The target was a DinB-like domain-containing protein.

Target sequence: MEYWMQGPLPGIPALVQPVAHVLKQLQKEVHECMVDFPENLLYERPFGRASVGFHLLHIGGVIDRMFTYAEGKMLNDRQFRELEEEKLHSKSLEELLRHLDDTIGSALGKLSEVDQSTLTETRYLGRKRIPVTLMGLLFHSAEHGMRHLGQLIVTVSALKQQKHPPIPE

Starting minibinder sequence: MTAREKRRLENFLVFLGKIEYWLERLKKAKSEEERERIIEIIYLTIESYVTFGPDDPDMAYSLYN

This is the structural model for those sequences.
């Protein structure tokens, strides 16, 4: 049963419960997708498309950056560096999953502190300072993560079929 | 122009936009420490582009994230 059907998460304001439900579902499905994943395939790029490692790092990175914008802040130099490193880095699977879990945990903590009366207030997205709503940023963090989860699932399946070792018995 | 040539051109223009932004930040930097941080980001941006950027089908999505 998916999180959105299981009632409210404790401590999360009602109007942002959908965001929290999707973040929990995203976390769960990423971990399920990665069960028994061969770590030597982590940075393989099927069909010239993004690797599993990129998807895992990017999912967490977008959540971190969208919640930074939600707080009315611009990205700092570390976050800009991490954005560029998403396509270059060779972190281990354990490191990527821990980073994702920490990022989602932090995001849920920030959701618990949201003043629901501010959800329609303007925030500014990126270097171009595109005007958006607070709710728009929060929704995008979850929606974009699920978009990459979909790509991750297909990428994992493709890699496992191509490189699946012979059944030993 | 082929689809691949269009993608490579678009990705190059995205890359140039990133460099332009960081050069403006570098001009306005007020300490040697800040200059060094900006220069490091420029090097990473170049490396990312050279390694994966010209044919990256997803580079346009990174403009806002």
């Amino acid at each position: 049963m998916e999180y959105w059907m299981q009632g409210p998460l404790p401590g999360i304001p009602a109007l942002v419960q959908p965001v929290a439900h999707v973040l929990k579902q995203l976390q769960k499905e990423v971990h399920e997708c990665m069960v028994d994943f061969p770590e030597n395939l982590l940075y393989e790029r099927p069909f010239g498309r993004a690797s599993v490692g990129f998807h895992l790092l990017h999912i967490g990175g977008v959540i971190d950056r969208m919640f930074t914008y939600a707080e009315g802040k611009m990205l700092n130099d570390r976050q800009f560096r991490e954005l560029e490193e998403e396509k270059l880095h060779s972190k281990s699977l354990e490191e990527l999953l821990r980073h994702l879990d920490d990022t989602i945990g932090s995001a849920l903590g920030k959701l618990s502190e949201v003043d629901q009366s501010t959800l329609t207030e303007t925030r500014y997205l990126g270097r171009k300072r595109i005007p958006v709503t607070l709710m728009g940023l929060l929704f995008h963090s979850a929606e974009h993560g699920m978009r990459h989860l979909g790509q991750l699932i297909v990428t994992v399946s493709a890699l496992k079929q191509q490189k699946h070792p012979p059944i030993p018995e | 122009m082929t689809a691949r040539e269009k993608r490579r051109l678009e990705n190059f223009l995205v890359f140039l936009g990133k460099i332009e932004y960081w050069l403006e930040r570098l001009k306005k930097a007020k300490s040697e420490e800040e200059r060094e941080r900006i220069i490091e980001i420029i090097y990473l941006t170049i490396e990312s582009y050279v390694t994966f950027g010209p044919d990256d089908p997803d580079m346009a999505y990174s403009l806002y994230n």

All structures and changes in binding described here were computed, not measured.

## Variant 1: Asp56 to Glu

Changing Asp56 to Glu, in a binder loop, was predicted to be harmful relative to the starting design, which remained the incumbent (the best design so far). Asp56 had formed a salt bridge with target Lys87, whereas the variant could not be placed reliably on the target. Glutamate keeps the charge but adds a methylene, so reach or loop geometry probably mattered.

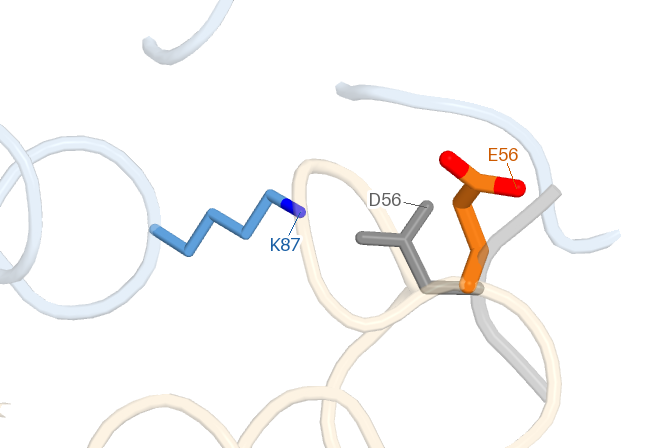
Asp56 to Glu laid onto the incumbent's pose, with the old side chain in gray, the new one in orange and target Lys87 in blue. In every panel, a dashed line is a polar contact in that particular model; the text goes by what most predictions agree on, which may be fewer bonds.

## Variant 2: Trp22 to Lys

Predicted affinity decreased with Trp22 to Lys, in the binder's first helix. The tryptophan had rested against Phe80 on a target helix, and no dependable complex emerged with lysine. A flexible, charged chain was plausibly a poor substitute for a ring beside that aromatic surface.

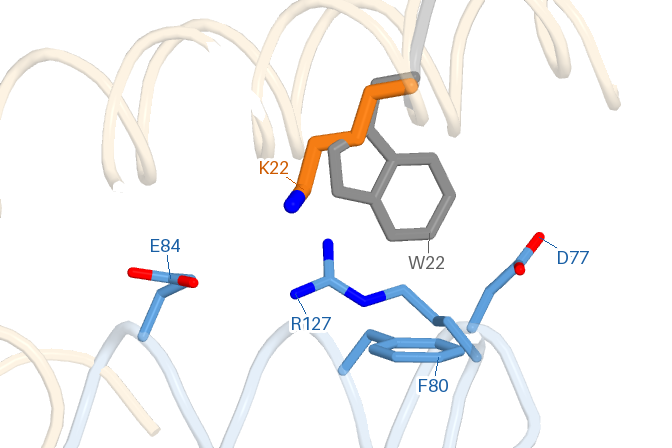
Trp22 to Lys on the incumbent's pose, with target Asp77, Phe80, Glu84 and Arg127.

## Variant 3: Thr45 to His

Thr45 to His, in the binder's second helix, was computed to be unfavorable. Threonine had packed against target Glu84, but the variant's binding position was uncertain. An imidazole ring may have been too bulky for a space that suited a short side chain.

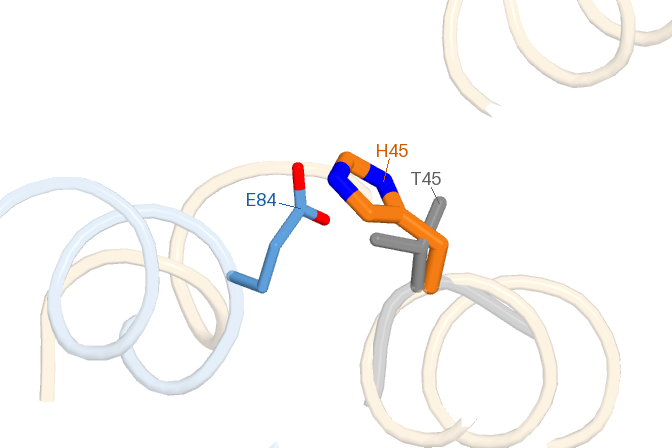
Thr45 to His on the incumbent's pose, beside target Glu84.

## Variant 4: Met59 to Gln

The binder loop edit Met59 to Gln was predicted to be harmful. Methionine had made no consistent contact with the target, yet the variant lacked a convincing bound arrangement. The contacts did not explain this result.

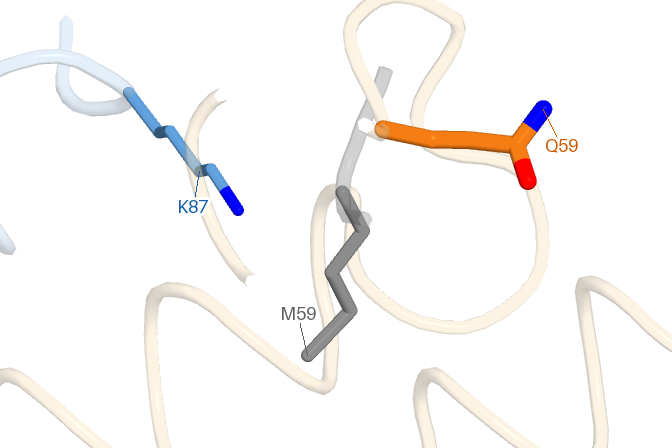
Met59 to Gln, shown with target Lys87.

## Variant 5: Ser48 to Arg

With Ser48 to Arg, in the binder's second helix, predicted affinity increased, and this variant became the incumbent. Serine had only grazed target Glu84, Lys87 and Leu88. Arginine packed against target Glu84 and Lys87, formed a salt bridge with that glutamate and hydrogen-bonded to the backbone of target Leu83. Its length and charged tip apparently reached partners that serine could not.

There were costs. The arginine lay near the like charge of target Lys87, and binder Thr45 no longer packed against target Glu84. Binder Glu40 also lost its salt bridge to target Arg81 and came close to the negative charge of target Glu85. The new interactions seemed to outweigh these drawbacks.

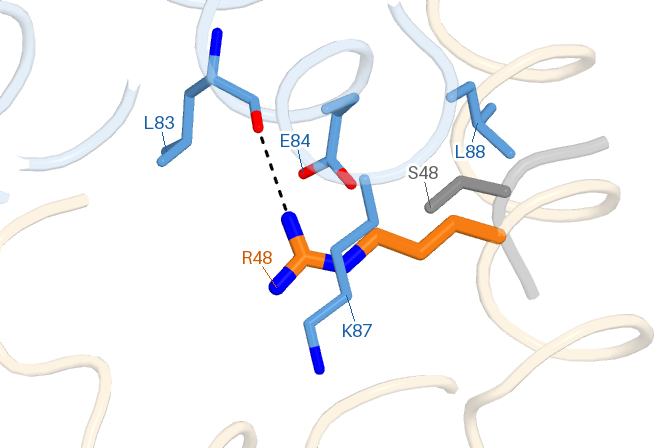
Ser48 to Arg among target Leu83, Glu84, Lys87 and Leu88.

## Variant 6: Tyr21 to Gln

Tyr21 to Gln, in the binder's first helix, was computed to be strongly unfavorable against the new incumbent. Tyrosine had lain against Arg127 in a target loop, and the glutamine variant had no well-defined placement. An aromatic ring offers arginine a broad face to pack on, which a small amide probably could not replace.

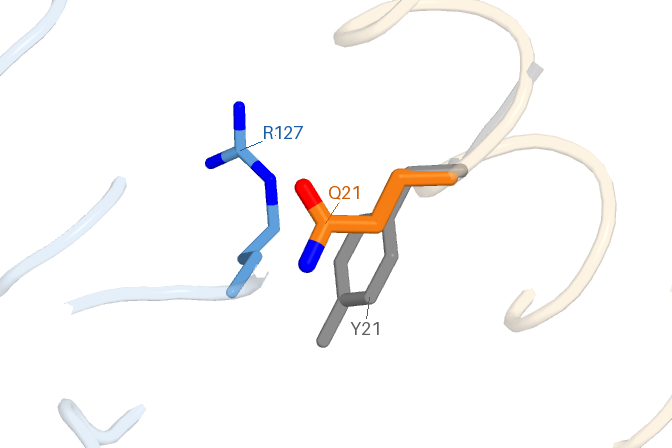
Tyr21 to Gln overlaid on the incumbent's pose, beside target Arg127.

## Variant 7: Arg35 to Lys

Predicted affinity decreased sharply with Arg35 to Lys, in the binder's second helix. Arg35 had no steady partner on the target, and the edit preserved its charge, but the modelled complex became unreliable. Nothing in the interface contacts accounted for the loss.

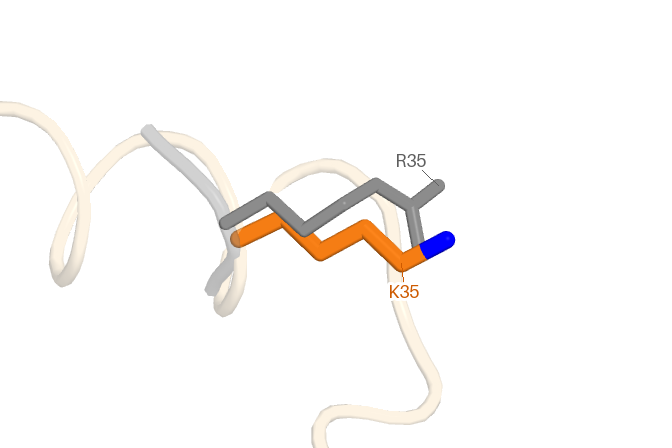
Arg35 to Lys, with no target residue near enough to be drawn.

## Variant 8: Ile41 to Tyr and Tyr64 to Asn

Combining Ile41 to Tyr in the binder's second helix with Tyr64 to Asn in its terminal loop was predicted to be very harmful. In the incumbent, Ile41 packed against target Asp77 and Arg81, and Tyr64 against Leu125 on a target strand. The variant gave no trustworthy complex. Crowding at position 41 or lost packing at position 64 could have been responsible, but the edits were not separated.

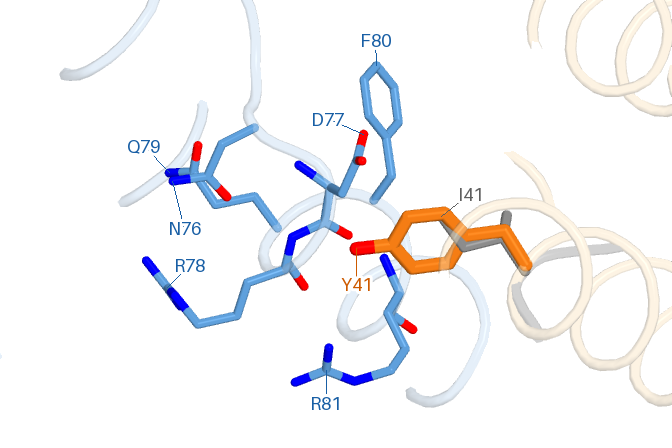
Ile41 to Tyr on the incumbent's pose, with target residues including Asp77, Phe80 and Arg81.

## Variant 9: Glu47 to Val and Arg48 to Ala

Glu47 to Val and Arg48 to Ala, neighbors in the binder's second helix, were together computed to be highly unfavorable. Glu47 had packed against target Leu88, while Arg48 had engaged target Leu83, Glu84 and Lys87. Where the variant would sit was unclear. Alanine cannot supply arginine's side-chain hydrogen bond or salt bridge, and valine suits a helix less well than glutamate, so either edit may have contributed.

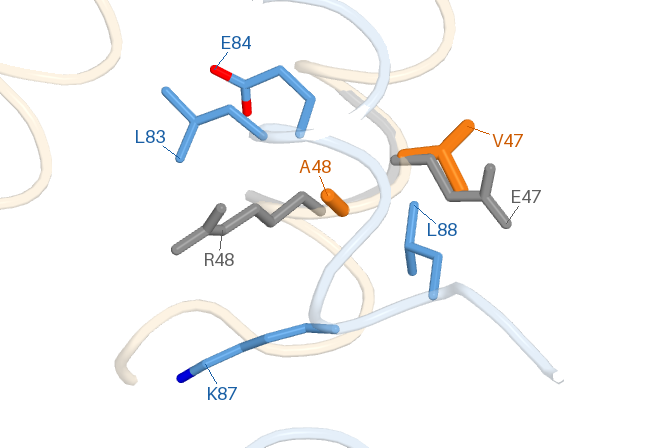
Glu47 to Val and Arg48 to Ala on the incumbent's pose, with target Leu83, Glu84, Lys87 and Leu88.

## Variant 10: Tyr21 to Met

Tyr21 to Met, in the binder's first helix, greatly decreased predicted affinity. The tyrosine ring had met target Arg127, and without it no reliable binding mode emerged. Since both polar glutamine and hydrophobic methionine fared badly, the position appeared to need something more particular to tyrosine, perhaps its flat ring.

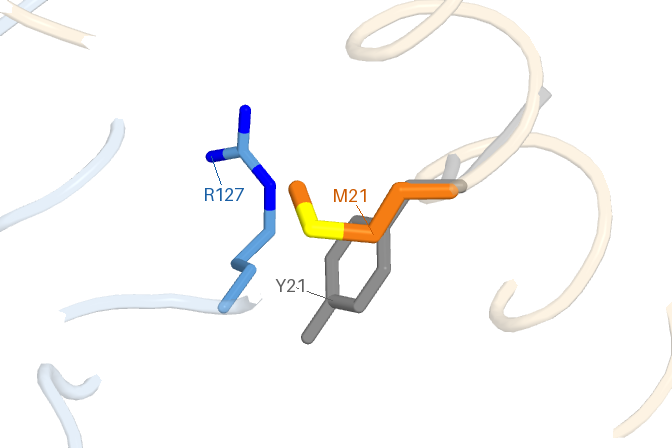
Tyr21 to Met laid onto the incumbent's pose, next to target Arg127.

## Variant 11: Leu44 to Ile and Tyr64 to Asn

Leu44 to Ile in the binder's second helix, paired with Tyr64 to Asn in its terminal loop, was predicted to be strongly harmful. Leu44 had rested on target Arg81 and Glu85, and Tyr64 on target Leu125. The variant could not be positioned with confidence. Its shared edit with variant 8 cast suspicion on Tyr64 to Asn, although isoleucine's branching near the backbone could also have disturbed packing.

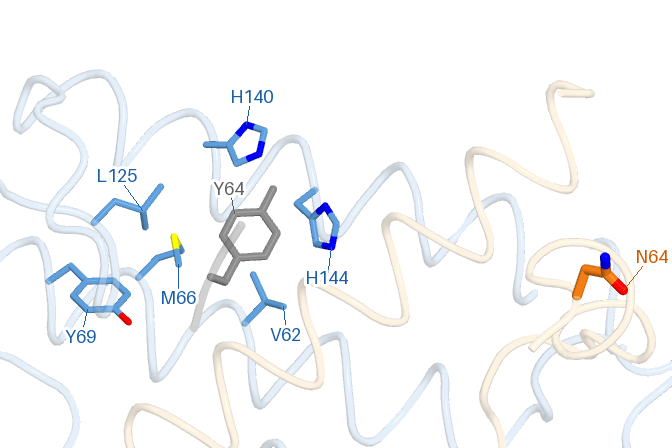
Tyr64 to Asn on the incumbent's pose, with target Val62, Met66, Tyr69, Leu125, His140 and His144.

## Variant 12: Thr45 to His and Asp56 to Gly

Thr45 to His in the binder's second helix and Asp56 to Gly in the following loop brought a large decrease in predicted affinity. In the incumbent, Thr45 only brushed target Glu84, while Asp56 paired with target Lys87. The variant had no clear bound arrangement. Histidine had already been unfavorable in the starting design, and glycine removed a charge and may have loosened the loop, but their shares in the loss were unknown.

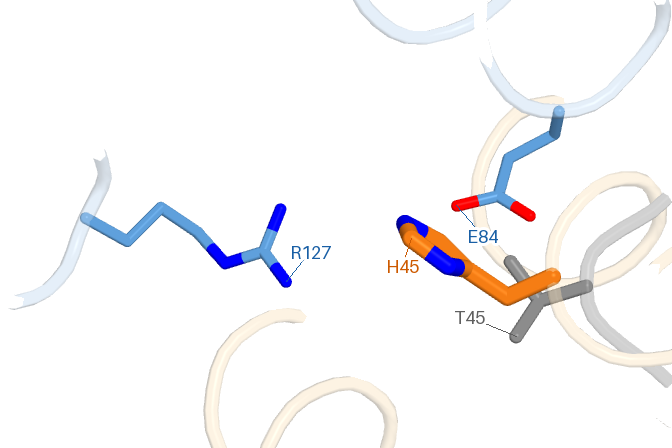
Thr45 to His overlaid on the incumbent's pose, with target Glu84 and Arg127.

## Variant 13: Trp22 to His

Trp22 to His, in the binder's first helix, was predicted to be helpful and was carried forward with Arg48. Like tryptophan, histidine packed against target Phe80. Binder Tyr21 and Arg25 now met that phenylalanine too, and binder Arg37 gained packing against target Asp77, while binder Glu40 lost its packing against target Arg81.

A smaller ring may have preserved the aromatic contact while letting its neighbors settle closer. That reading also fitted the loss with lysine, which offered no ring.

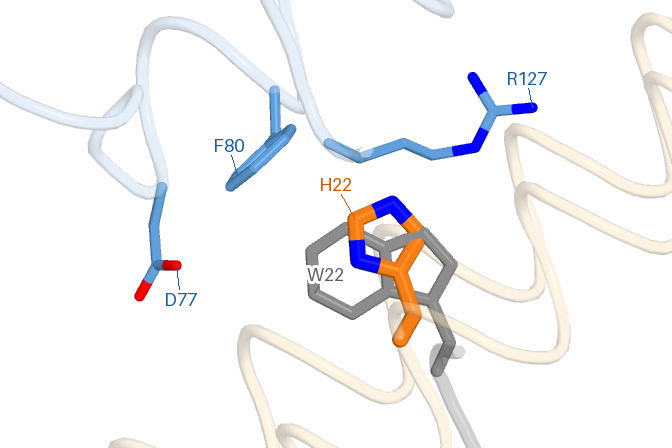
Trp22 to His, with target Asp77, Phe80 and Arg127.

## Variant 14: Tyr21 to Met alongside His22

Tyr21 to Met, repeated in the first helix of the updated incumbent, was computed to be strongly unfavorable. This time methionine was modelled against target Phe80 and Arg127, the same partners as tyrosine, so the identity of the contacts did not explain the loss. A flexible thioether may touch the same residues as a rigid aromatic ring without interacting as well.

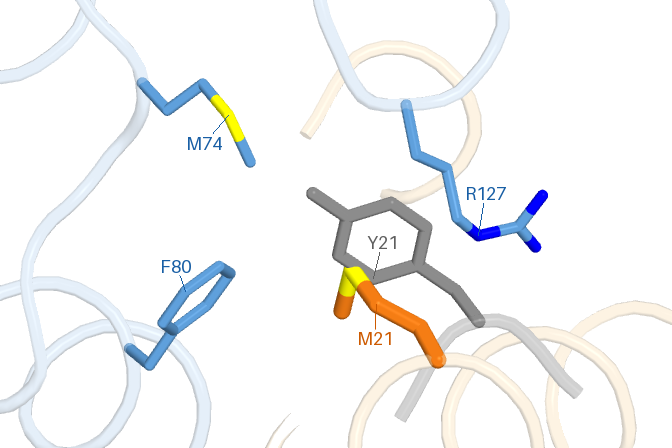
Tyr21 to Met, with target Met74, Phe80 and Arg127.

## Variant 15: Leu63 to His and Asn65 to Phe

Leu63 to His and Asn65 to Phe, in the binder's terminal loop, were computed to be favorable, and both entered the incumbent. Position 63 stayed peripheral: leucine had skimmed target Arg127, and histidine skimmed target Arg65 and Leu83.

Binder Asn65 had packed against target Val62 and Met66, hydrogen-bonding to target His140 and, through backbone, to target Arg65. Phenylalanine instead lay among target Met74, Leu75, Phe80, Leu83 and Arg127, a largely hydrophobic patch. Binder Tyr64 gained packing against target Met66 and a backbone hydrogen bond with target Tyr69, while binder Tyr21 reached target Met74. Burial of the new ring was a plausible source of the gain, though neither edit was tested alone.

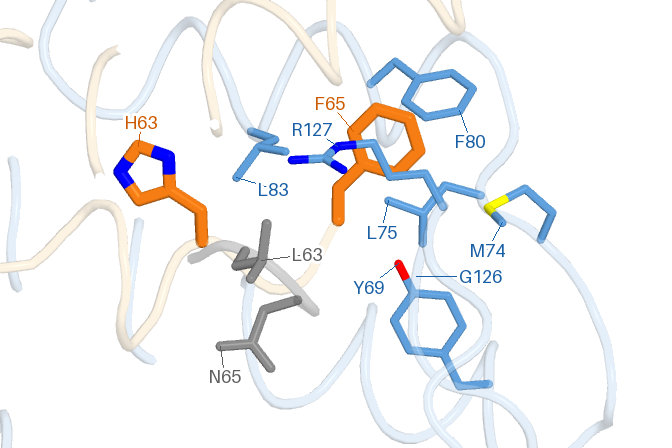
Asn65 to Phe and Leu63 to His, with the old binder laid onto the new pose near target Met74, Leu75, Phe80, Leu83 and Arg127.

## Variant 16: Phe65 to Glu

Predicted affinity decreased steeply with Phe65 to Glu, at the binder's C terminus. Glutamate gave up most of the ring's partners. It packed against target Arg65, Met66 and Leu83, with a salt bridge to that arginine and a backbone hydrogen bond to target Tyr69. Binder Tyr21 and Tyr64 lost the contacts they had just gained.

Binder Asp58 added a salt bridge to target Lys87, and binder Lys18 packed against target Glu84 and Arg127, but these did not compensate. Covering the hydrophobic patch appeared to be worth more than the added charge pairs.

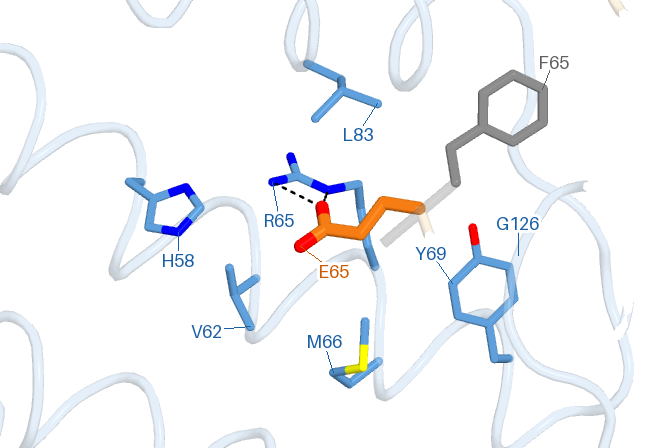
Phe65 to Glu, with target residues including Arg65, Met66, Tyr69 and Leu83.

## Variant 17: Phe52 to Trp and His63 to Tyr

Phe52 to Trp in the binder's second helix and His63 to Tyr in its terminal loop were jointly predicted to be very harmful. Phe52 had packed against target Arg45, Lys87 and Leu88. Tryptophan lost the leucine contact but added a hydrogen bond to the lysine's backbone. Binder Tyr63 replaced histidine's glancing contacts with a backbone hydrogen bond to target Arg127.

Elsewhere, binder Arg48 regained a salt bridge with target Glu84, and binder Tyr61 engaged target His58 and His140. However, binder Tyr21 parted from target Met74, and binder Tyr64 from target Met66 and Tyr69. The same losses had accompanied variant 16, suggesting that this arrangement mattered, although neither edit could be singled out.

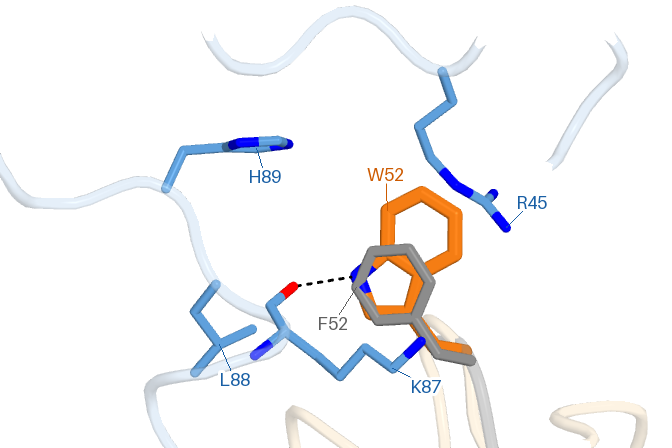
Phe52 to Trp, with target Arg45, Lys87, Leu88 and His89.

## The resulting design

The best design overall was variant 15, which carried Ser48 to Arg, Trp22 to His, Leu63 to His and Asn65 to Phe. Its predicted binding was far better than that of the starting design, and its interface was modelled with confidence.

Final sequence: MTAREKRRLENFLVFLGKIEYHLERLKKAKSEEERERIIEIIYLTIERYVTFGPDDPDMAYSHYF

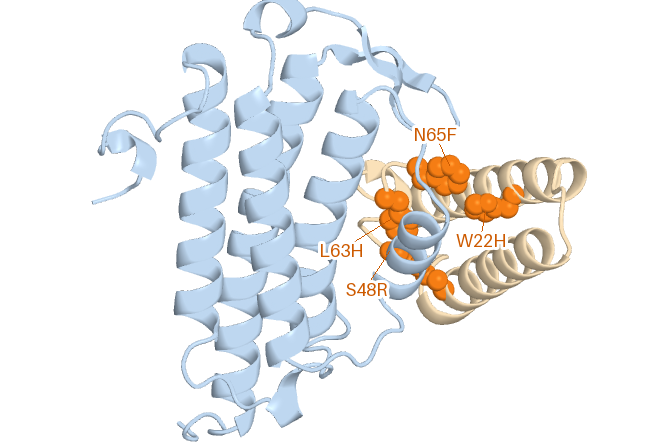
The whole final complex, with the target in pale blue, the binder in pale orange and side chains that differ from the start as orange spheres.

## What the target wants from a binder

The predictions favored rings around target Phe80 and Arg127: tyrosine at binder position 21, the compact histidine at 22, and phenylalanine at 65, which also covered target Met74, Leu75 and Leu83. Beside it, binder Tyr64 lay against target Val62, Met66, Leu125, His140 and His144. Along the second helix, binder Ile41, Leu44, Thr45, Glu47 and Phe52 supplied further packing, although most were varied only in paired edits.

The favored design surrounded this packing with complementary charges. Binder Arg25 and Arg37 paired with target Asp77, binder Lys18 with target Glu84, and the short binder Asp56 with target Lys87. At binder position 48 the predictions preferred a long arginine, which in the final model reached the backbone of target Leu83 and formed its salt bridge with target Glu86.

The predictions disfavored flexible chains in place of the rings at binder positions 21, 22 and 65, and a bulky histidine at 45. Even the charge-preserving edits at 35 and 56 lowered predicted affinity. New polar contacts were favored at position 48, but did not rescue variants that gave up hydrophobic packing around the binder's terminal loop.